Biochemist: The target is a DUF3846 domain-containing protein from Streptomyces, with this sequence: MTTSPSALLVTPLPFMPTKSTPTTGSAPLDLPRSEQHAWITQQVGGWADAATYHLQAVIHVHGNGVALGLQPNPVLWTLASAWRDRMLPYTLHGPAVITGPEDGNGRYTPLTPQMAAQTQQALQTATDWWLEHDFDIALWPTNPSSRLFAEAVTRTRAVL

The starting minibinder is: RRDKEYYDELRKELGGVSKKDFDEAVRLAEQGNIDKALDILEKASKDPKKFARNWRRAMIFLYTV

In silico complex, binder last:
């Protein structure tokens, strides 16, 4: 199972109101340090903030995606809020790469199976909430949902 | 990685916040006082319109100090 310990690329909501949902995909980490960092930068669409909401993971996401017109990413909000056990009072935008923490040589490491499984659970939780609200993008981009948060915490804790 | 270049750019994106005010905001955020930390940054900004466009960058940072 050579693909289990990897990074995950997490996509934002589409700009057009369609039934397309956020997805995850495996991301390569077996690169020299500078190439790995450049690849992460390319995926997030600019200077990525290495935001930590859990000791065993890093969310690489554009820190100012709203200013660039990047689409909201409810999977990231769902995951980060569940990891912090606190509703984040802000939204996250654009694509993200989720990795394990930096090693001693400045390279990001693969996610553990648990962190990857929690990321996939956050995707499912956010997707379920969005389907329940008939893909209404206007309900998401400015106001985090307390109902989504409650589900995120509950479902993330079930994945141990 | 959050190095000197990261902090310099963040202060610029928030509309030019002095190092003194920025360091105070960080101190408050490390204590968990995010609301007051954000308030200090907003009041210290030299460019309120730029701060209003970029406040989420500040929030991500303050929550992950």
């Amino acid at each position: 199972m050579t693909t289990s310990p990897s990074a995950l690329l997490v996509t934002p909501l589409p700009f057009m109101p369609t039934k397309s949902t956020p997805t995850t995909g495996s991301a390569p980490l077996d690169l020299p340090r500078s190439e790995q960092h450049a690849w992460i930068t390319q995926q997030v669409g600019g200077w990525a903030d290495a935001a930590t909401y859990h000791l065993q993971a890093v969310i690489h996401v554009h820190g100012n995606g709203v200013a660039l017109g990047l689409q909201p990413n409810p999977v990231l909000w769902t995951l980060a809020s569940a990891w912090r056990d606190r509703m984040l009072p802000y939204t996250l935008h654009g694509p993200a790469v989720i990795t394990g923490p930096e090693d001693g040589n400045g390279r990001y490491t693969p996610l553990t199976p648990q962190m990857a499984a929690q990321t996939q659970q956050a995707l499912q939780t956010a997707t379920d909430w969005w389907l329940e609200h008939d893909f209404d993008i206007a309900l998401w981009p400015t106001n985090p949902s307390s109902r989504l948060f409650a589900e995120a915490v509950t479902r993330t804790r079930a994945v141990l | 990685r959050r190095d000197k270049e990261y902090y310099d750019e963040l202060r610029k994106e928030l509309g030019g916040v002095s190092k003194k005010d920025f360091d105070e905001a960080v101190r408050l955020a490390e204590q968990g006082n995010i609301d007051k930390a954000l308030d200090i940054l907003e009041k210290a900004s030299k460019d309120p319109k730029k701060f209003a466009r970029n406040w989420r960058r500040a929030m991500i940072f303050l929550y992950t100090v």

All structures and effects here are predictions, untested by experiment. What does R56E do in the binder?

Structural biologist: Computed binding goes up, making this the baseline. Arg56, in helix 4, touches target Val66 and hydrogen-bonds to target Thr91. Glutamate keeps only the Val66 contact, so the contacts don't explain the gain.

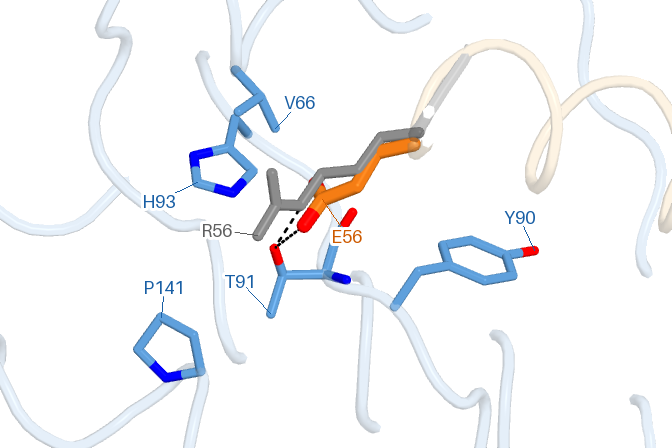
R56E near target Val66 and Thr91, with the old side chain gray, the new one orange and target residues blue. Throughout, dashed lines are the polar contacts of just the one model drawn; only those that persist from model to model count as bonds in the text.

Biochemist: What about R2E?

Structural biologist: Predicted binding is sharply reduced. Arg2, in the binder's opening loop, forms a salt bridge with target Asp49. Glutamate would put like charges together, which may be why no reliable binding arrangement emerges.

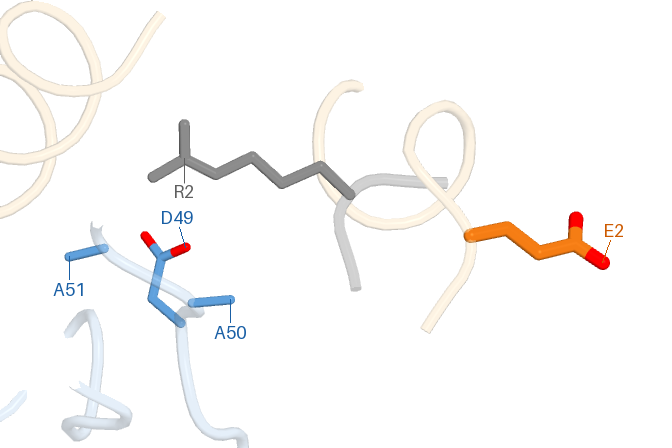
R2E overlaid on the baseline pose, beside target Asp49.

Biochemist: And M59E?

Structural biologist: It comes out far behind in the prediction, with no dependable placement. Met59 in helix 4 rests against target Tyr90, whose ring probably suits a flexible, nonpolar neighbor better than a charged one.

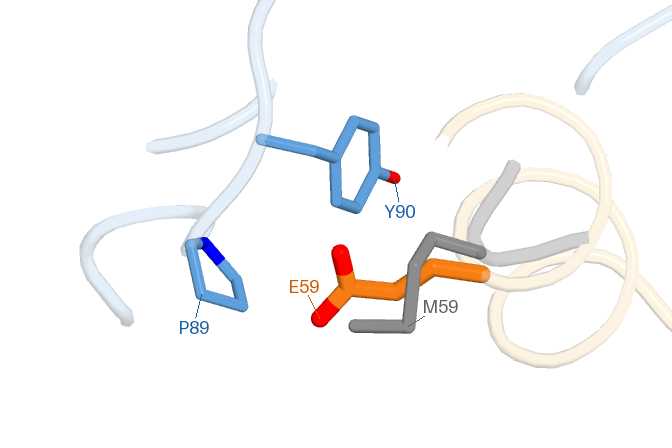
M59E overlaid on the baseline pose, near target Pro89 and Tyr90.

Biochemist: How does D8E/E9R fare?

Structural biologist: It is predicted to bind better, and both helix 1 replacements join the baseline. Position 8 makes no lasting contact either way, but Arg9 lies against target Trp47, which Glu9 no longer reliably touches. Binder Glu56 and Arg57 also gain hydrogen bonds to the target backbone. Arginine often stacks well on aromatic rings, though neither replacement is tested alone.

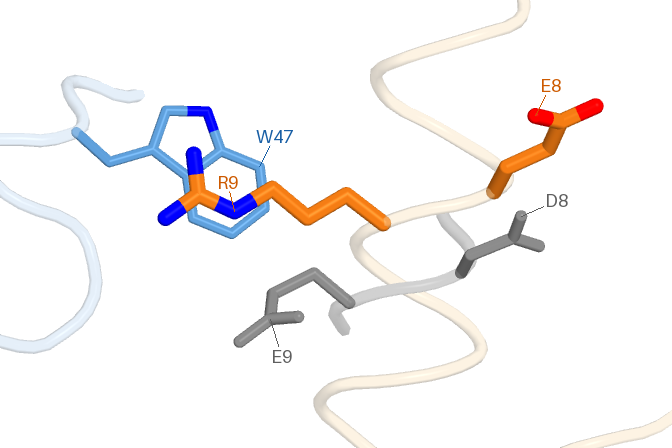
D8E/E9R with target Trp47.

Biochemist: What happens with E13R, further along that helix?

Structural biologist: Computed binding goes down steeply. Arg13 keeps the contact with target Trp47 and adds a hydrogen bond to target Asn64. However, binder Arg1 loses its salt bridge to target Glu102, and binder Tyr6 its packing against target Asp49. Those losses may outweigh the local gain.

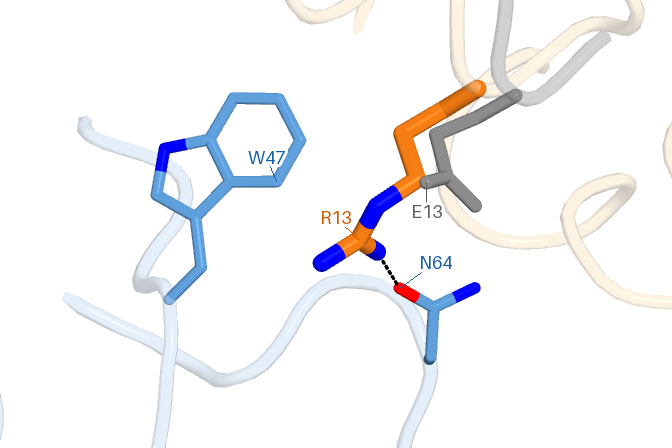
E13R beside target Trp47 and Asn64.

Biochemist: And R9V/I60Y?

Structural biologist: That variant is predicted to bind much worse. Val9 loses target Trp47. Tyr60 keeps isoleucine's target neighbors, including Tyr90 and Leu92, and hydrogen-bonds to Asp49, but the binder shifts and its Tyr6 lets go of that aspartate. The ring may be too bulky, though either replacement could be responsible.

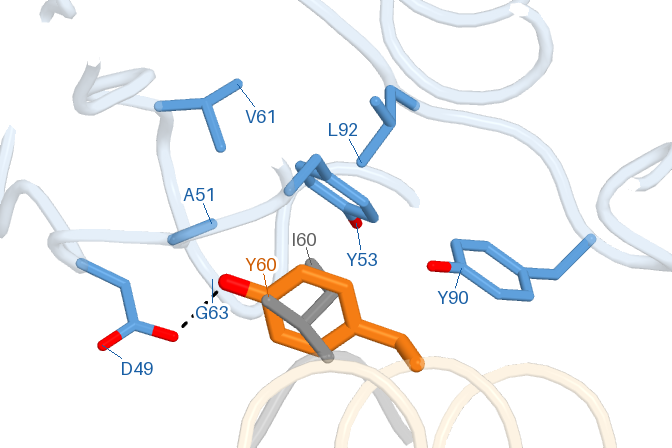
I60Y among target Asp49, Ala51, Tyr90 and Leu92.

Biochemist: What does R1K do?

Structural biologist: Predicted binding is reduced. Binder Arg1 has a salt bridge to target Glu102 and a backbone hydrogen bond to target Tyr108. Lysine loses both, instead touching target Thr52 and Glu102 and bonding to the latter through its backbone. Positive charge alone seems insufficient.

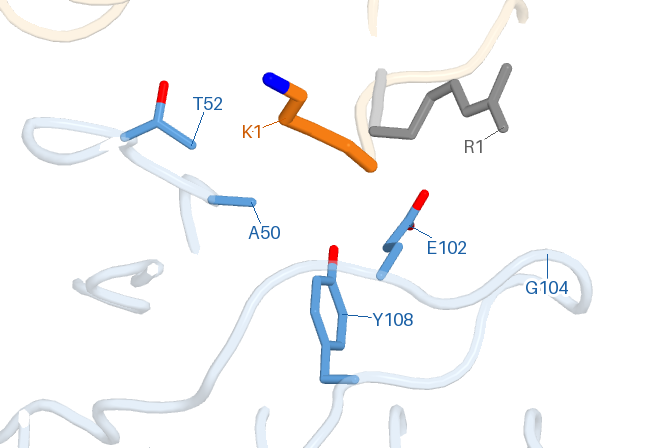
R1K near target Thr52, Glu102 and Tyr108.

Biochemist: How about R57D/Y63F?

Structural biologist: It falls far behind in the prediction, without a trustworthy pose. In helix 4, Arg57 contacts target Trp47, Gly63 and Asn64, while Tyr63 lies against target Pro89 and Tyr90 and hydrogen-bonds to Arg86 nearby. Aspartate reverses a charge and phenylalanine removes a hydroxyl; their effects can't be separated.

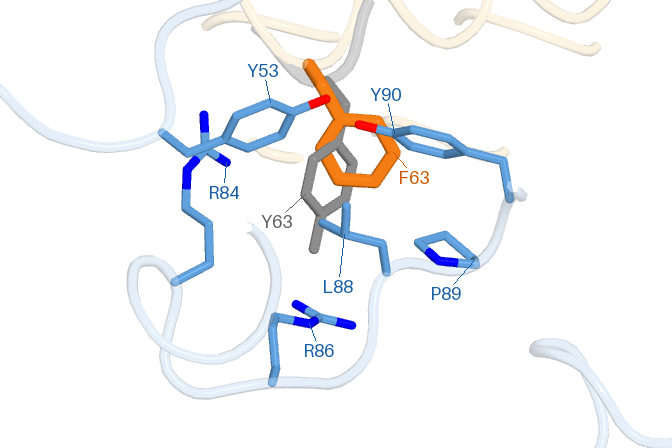
Y63F overlaid on the baseline pose, near target Arg86, Pro89 and Tyr90.

Biochemist: And E56A/T64S?

Structural biologist: Computed binding goes down. Ala56 still touches target Val66 but cannot make glutamate's hydrogen bonds to the backbone there and at Gly65. Ser64, lacking threonine's methyl, keeps target Ala51 and trades Tyr53 for Thr52. Either change could account for the drop.

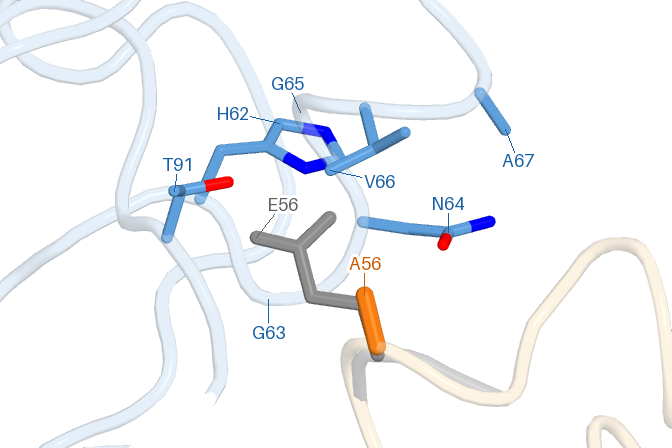
E56A beside target Gly65 and Val66.

Biochemist: What comes of R57V/Y63A?

Structural biologist: Predicted binding is greatly reduced, and the binder's placement becomes uncertain. Valine lacks the side-chain donors for Arg57's hydrogen bond to the target Trp47 backbone. Alanine removes the ring lying across target Arg86, Leu88, Pro89 and Tyr90, plausibly a serious loss, though it isn't isolated.

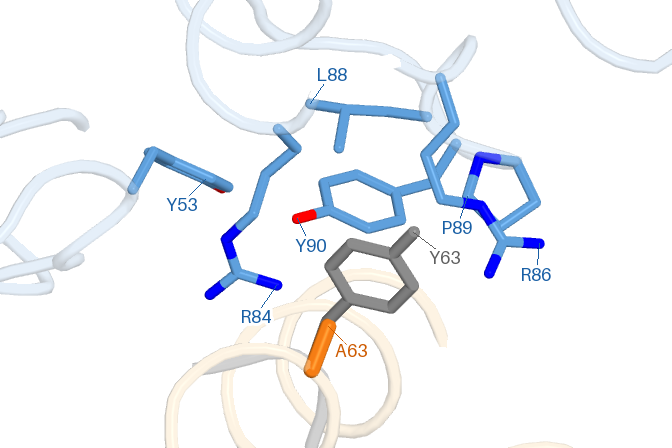
Y63A overlaid on the baseline pose, near target Arg86, Leu88 and Tyr90.

Biochemist: What about I60A?

Structural biologist: It is predicted to bind far worse. Binder Ile60 reaches target Asp49, Gly63, Tyr90 and Leu92, whereas alanine reaches only Tyr90. Binder Trp55 and Glu56 lose contacts too, suggesting that isoleucine fills a space and helps seat helix 4.

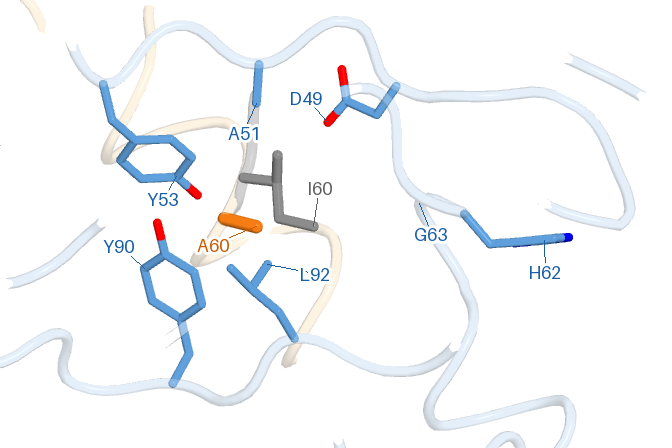
I60A among target Asp49, Gly63, Tyr90 and Leu92.

Biochemist: And M59R/I60A?

Structural biologist: Computed binding drops heavily, with no convincing pose. Both original side chains give target Tyr90 nonpolar contact; now one is charged and the other shortened. Since I60A is already damaging alone, arginine's share is unclear.

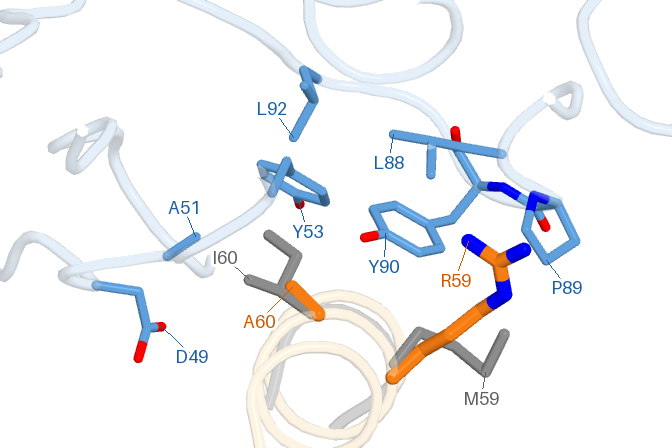
M59R/I60A overlaid on the baseline pose, near target Tyr90 and Leu92.

Biochemist: How does R2V/R57M do?

Structural biologist: This pair comes out far behind in the prediction and can't be placed reliably. Valine cannot form Arg2's salt bridge with target Asp49, nor methionine Arg57's side-chain hydrogen bond to target Trp47. R2E makes me suspect position 2, but that is an inference.

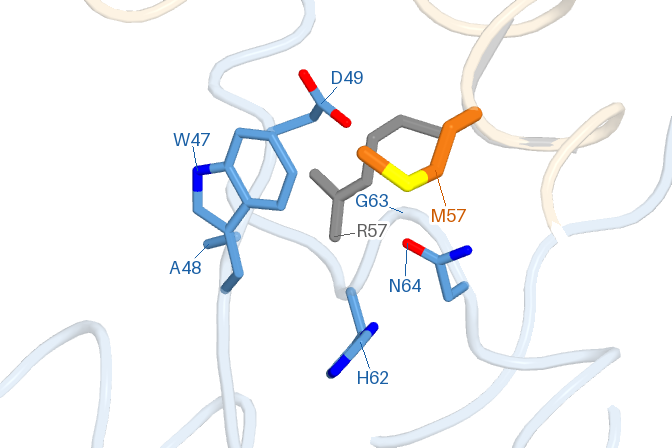
R57M overlaid on the baseline pose, near target Trp47, Gly63 and Asn64.

Biochemist: What does R9A do?

Structural biologist: Predicted binding is reduced. Alanine loses the contact with target Trp47, and binder Asn54, Glu56 and Arg57 each lose a hydrogen bond. This single replacement supports a role for Arg9, perhaps in steadying the surrounding interface.

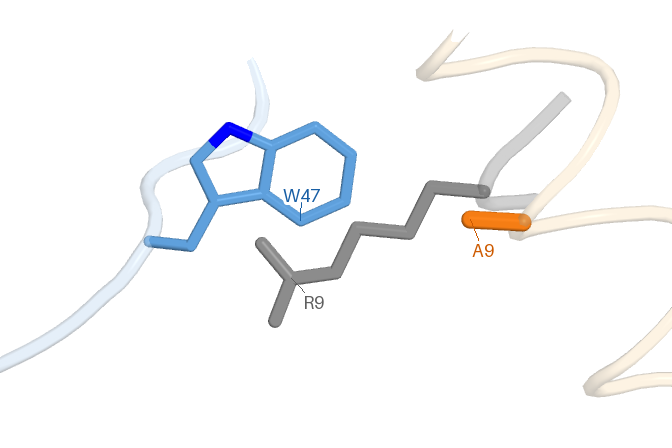
R9A beside target Trp47.

Biochemist: And R2H?

Structural biologist: It is predicted to bind much worse. Histidine, shorter and mostly neutral, only grazes target Ala50 and makes no salt bridge with Asp49. Binder Arg1 also loses target Glu102 and Tyr108, so Arg2 may anchor that end of the chain.

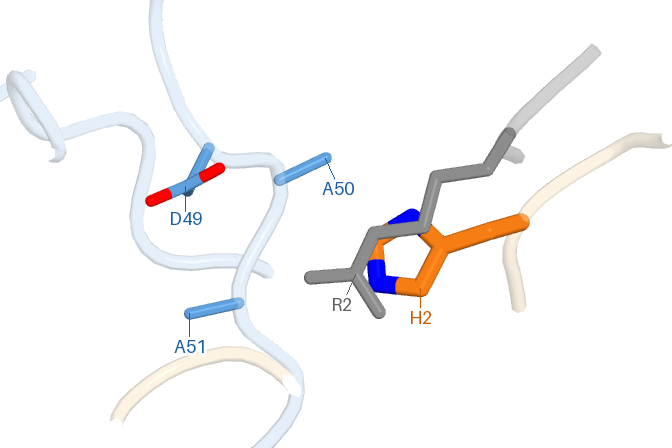
R2H near target Asp49 and Ala50.

Biochemist: What about E56N/R57G?

Structural biologist: Predicted binding is greatly improved, and this becomes the baseline. Asn56 stays against target Val66 but hydrogen-bonds to the target backbone at Thr91 instead of Gly65 and Val66. Gly57 gives up arginine's contacts and just brushes target Gly63, while binder Leu10 now meets target Trp47 and binder Asn54 settles against target Asn64. Removing the long side chain may allow a closer fit, though the credit belongs to the pair. Evidently Arg57 is dispensable in this setting.

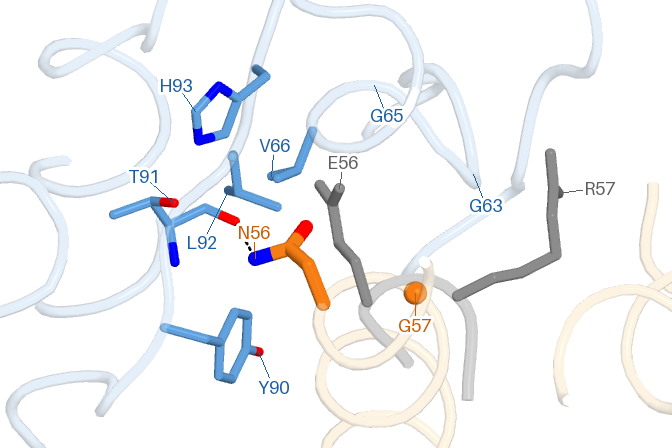
E56N/R57G near target Gly63, Val66 and Thr91.

Biochemist: How does R9H/N56L fare?

Structural biologist: Computed binding goes down a long way. His9 still touches target Trp47, and Leu56 adds target Tyr90 but cannot hydrogen-bond to Thr91. Binder Leu10 loses target Trp47, and binder Glu13 its hydrogen bond to target Asn64. Extra nonpolar contact apparently doesn't compensate, whichever replacement is responsible.

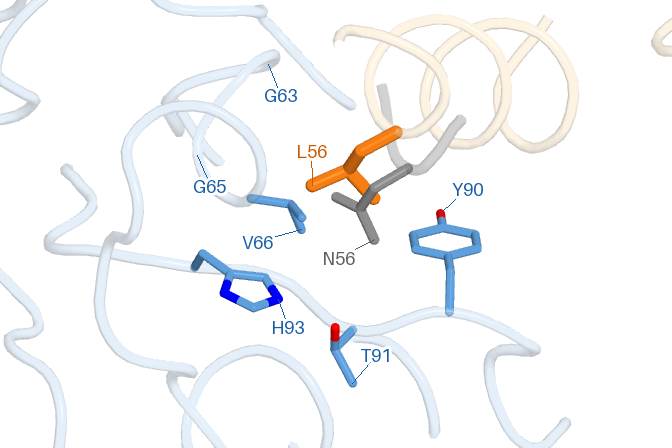
N56L near target Val66, Tyr90 and Thr91.

Biochemist: And L10F/E13D?

Structural biologist: It comes out behind in the prediction. Both binder positions lose target Trp47, and Asp13 only skims target Asn64, to which glutamate hydrogen-bonds. Aspartate may be too short, phenylalanine the wrong shape, or both.

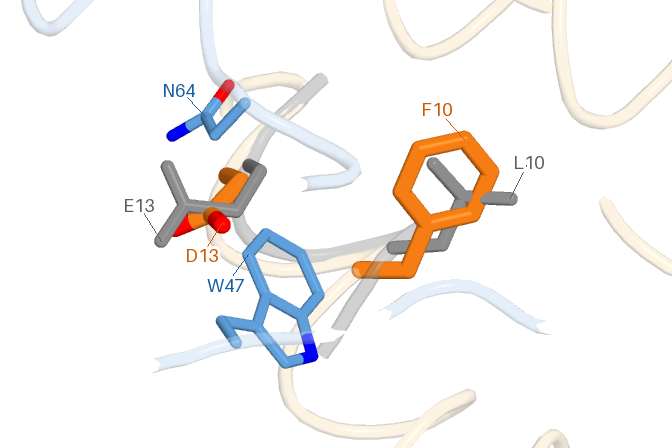
L10F/E13D with target Trp47 and Asn64.

Biochemist: What happens with R9L/L10W?

Structural biologist: Predicted binding is strongly reduced. Leu9 keeps contact with target Trp47, but Trp10 lies against target Asn64 instead, and binder Glu13 loses its hydrogen bond there. The large ring may intrude, and losing Arg9's charge may matter too.

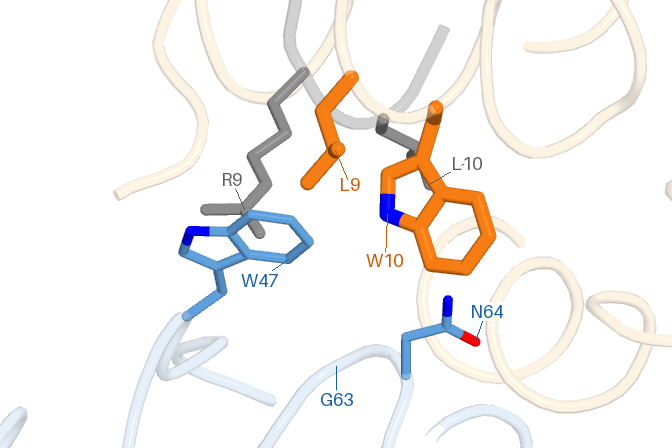
R9L/L10W near target Trp47 and Asn64.

Biochemist: Which design is best overall?

Structural biologist: The one carrying D8E/E9R/R56N/R57G relative to the start. It is predicted to bind far better than the starting design, with a confidently modelled interface.

Its sequence is: RRDKEYYERLRKELGGVSKKDFDEAVRLAEQGNIDKALDILEKASKDPKKFARNWNGAMIFLYTV

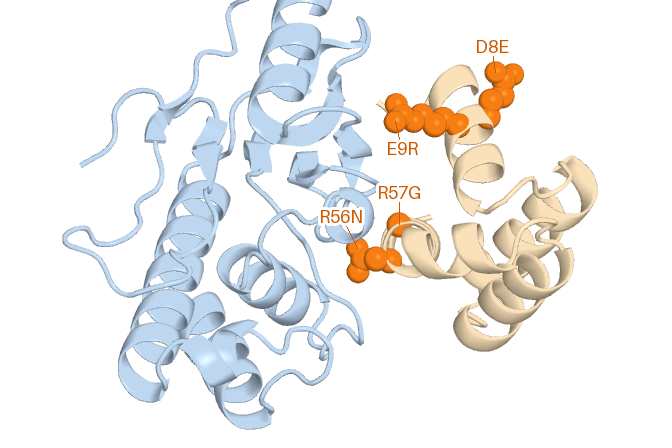
The final complex, with the target pale blue, the binder pale orange and side chains that differ from the start as orange spheres.

Biochemist: So what does this target want from a binder?

Structural biologist: The predictions favor arginines at binder positions 1 and 2, paired with target Glu102 and Asp49. They favor surrounding target Trp47 with binder Tyr6, Arg9, Leu10 and Glu13, the last also hydrogen-bonding to target Asn64.

On helix 4, they favor nonpolar and aromatic side chains around target Tyr90: Trp55, Met59, Ile60 and Tyr63, with Thr64 against target Ala51 and Tyr53. A short polar residue at 56 with glycine at 57 does best, though that evidence is for the pair.

In the binder, they argue against replacing either opening arginine, shrinking Arg9 or Ile60, and putting glutamate at 59 or arginine at 13. Less certainly, since those replacements come paired with others, they disfavor large rings at 10 or 60, nonpolar residues at 56 and giving up Tyr63.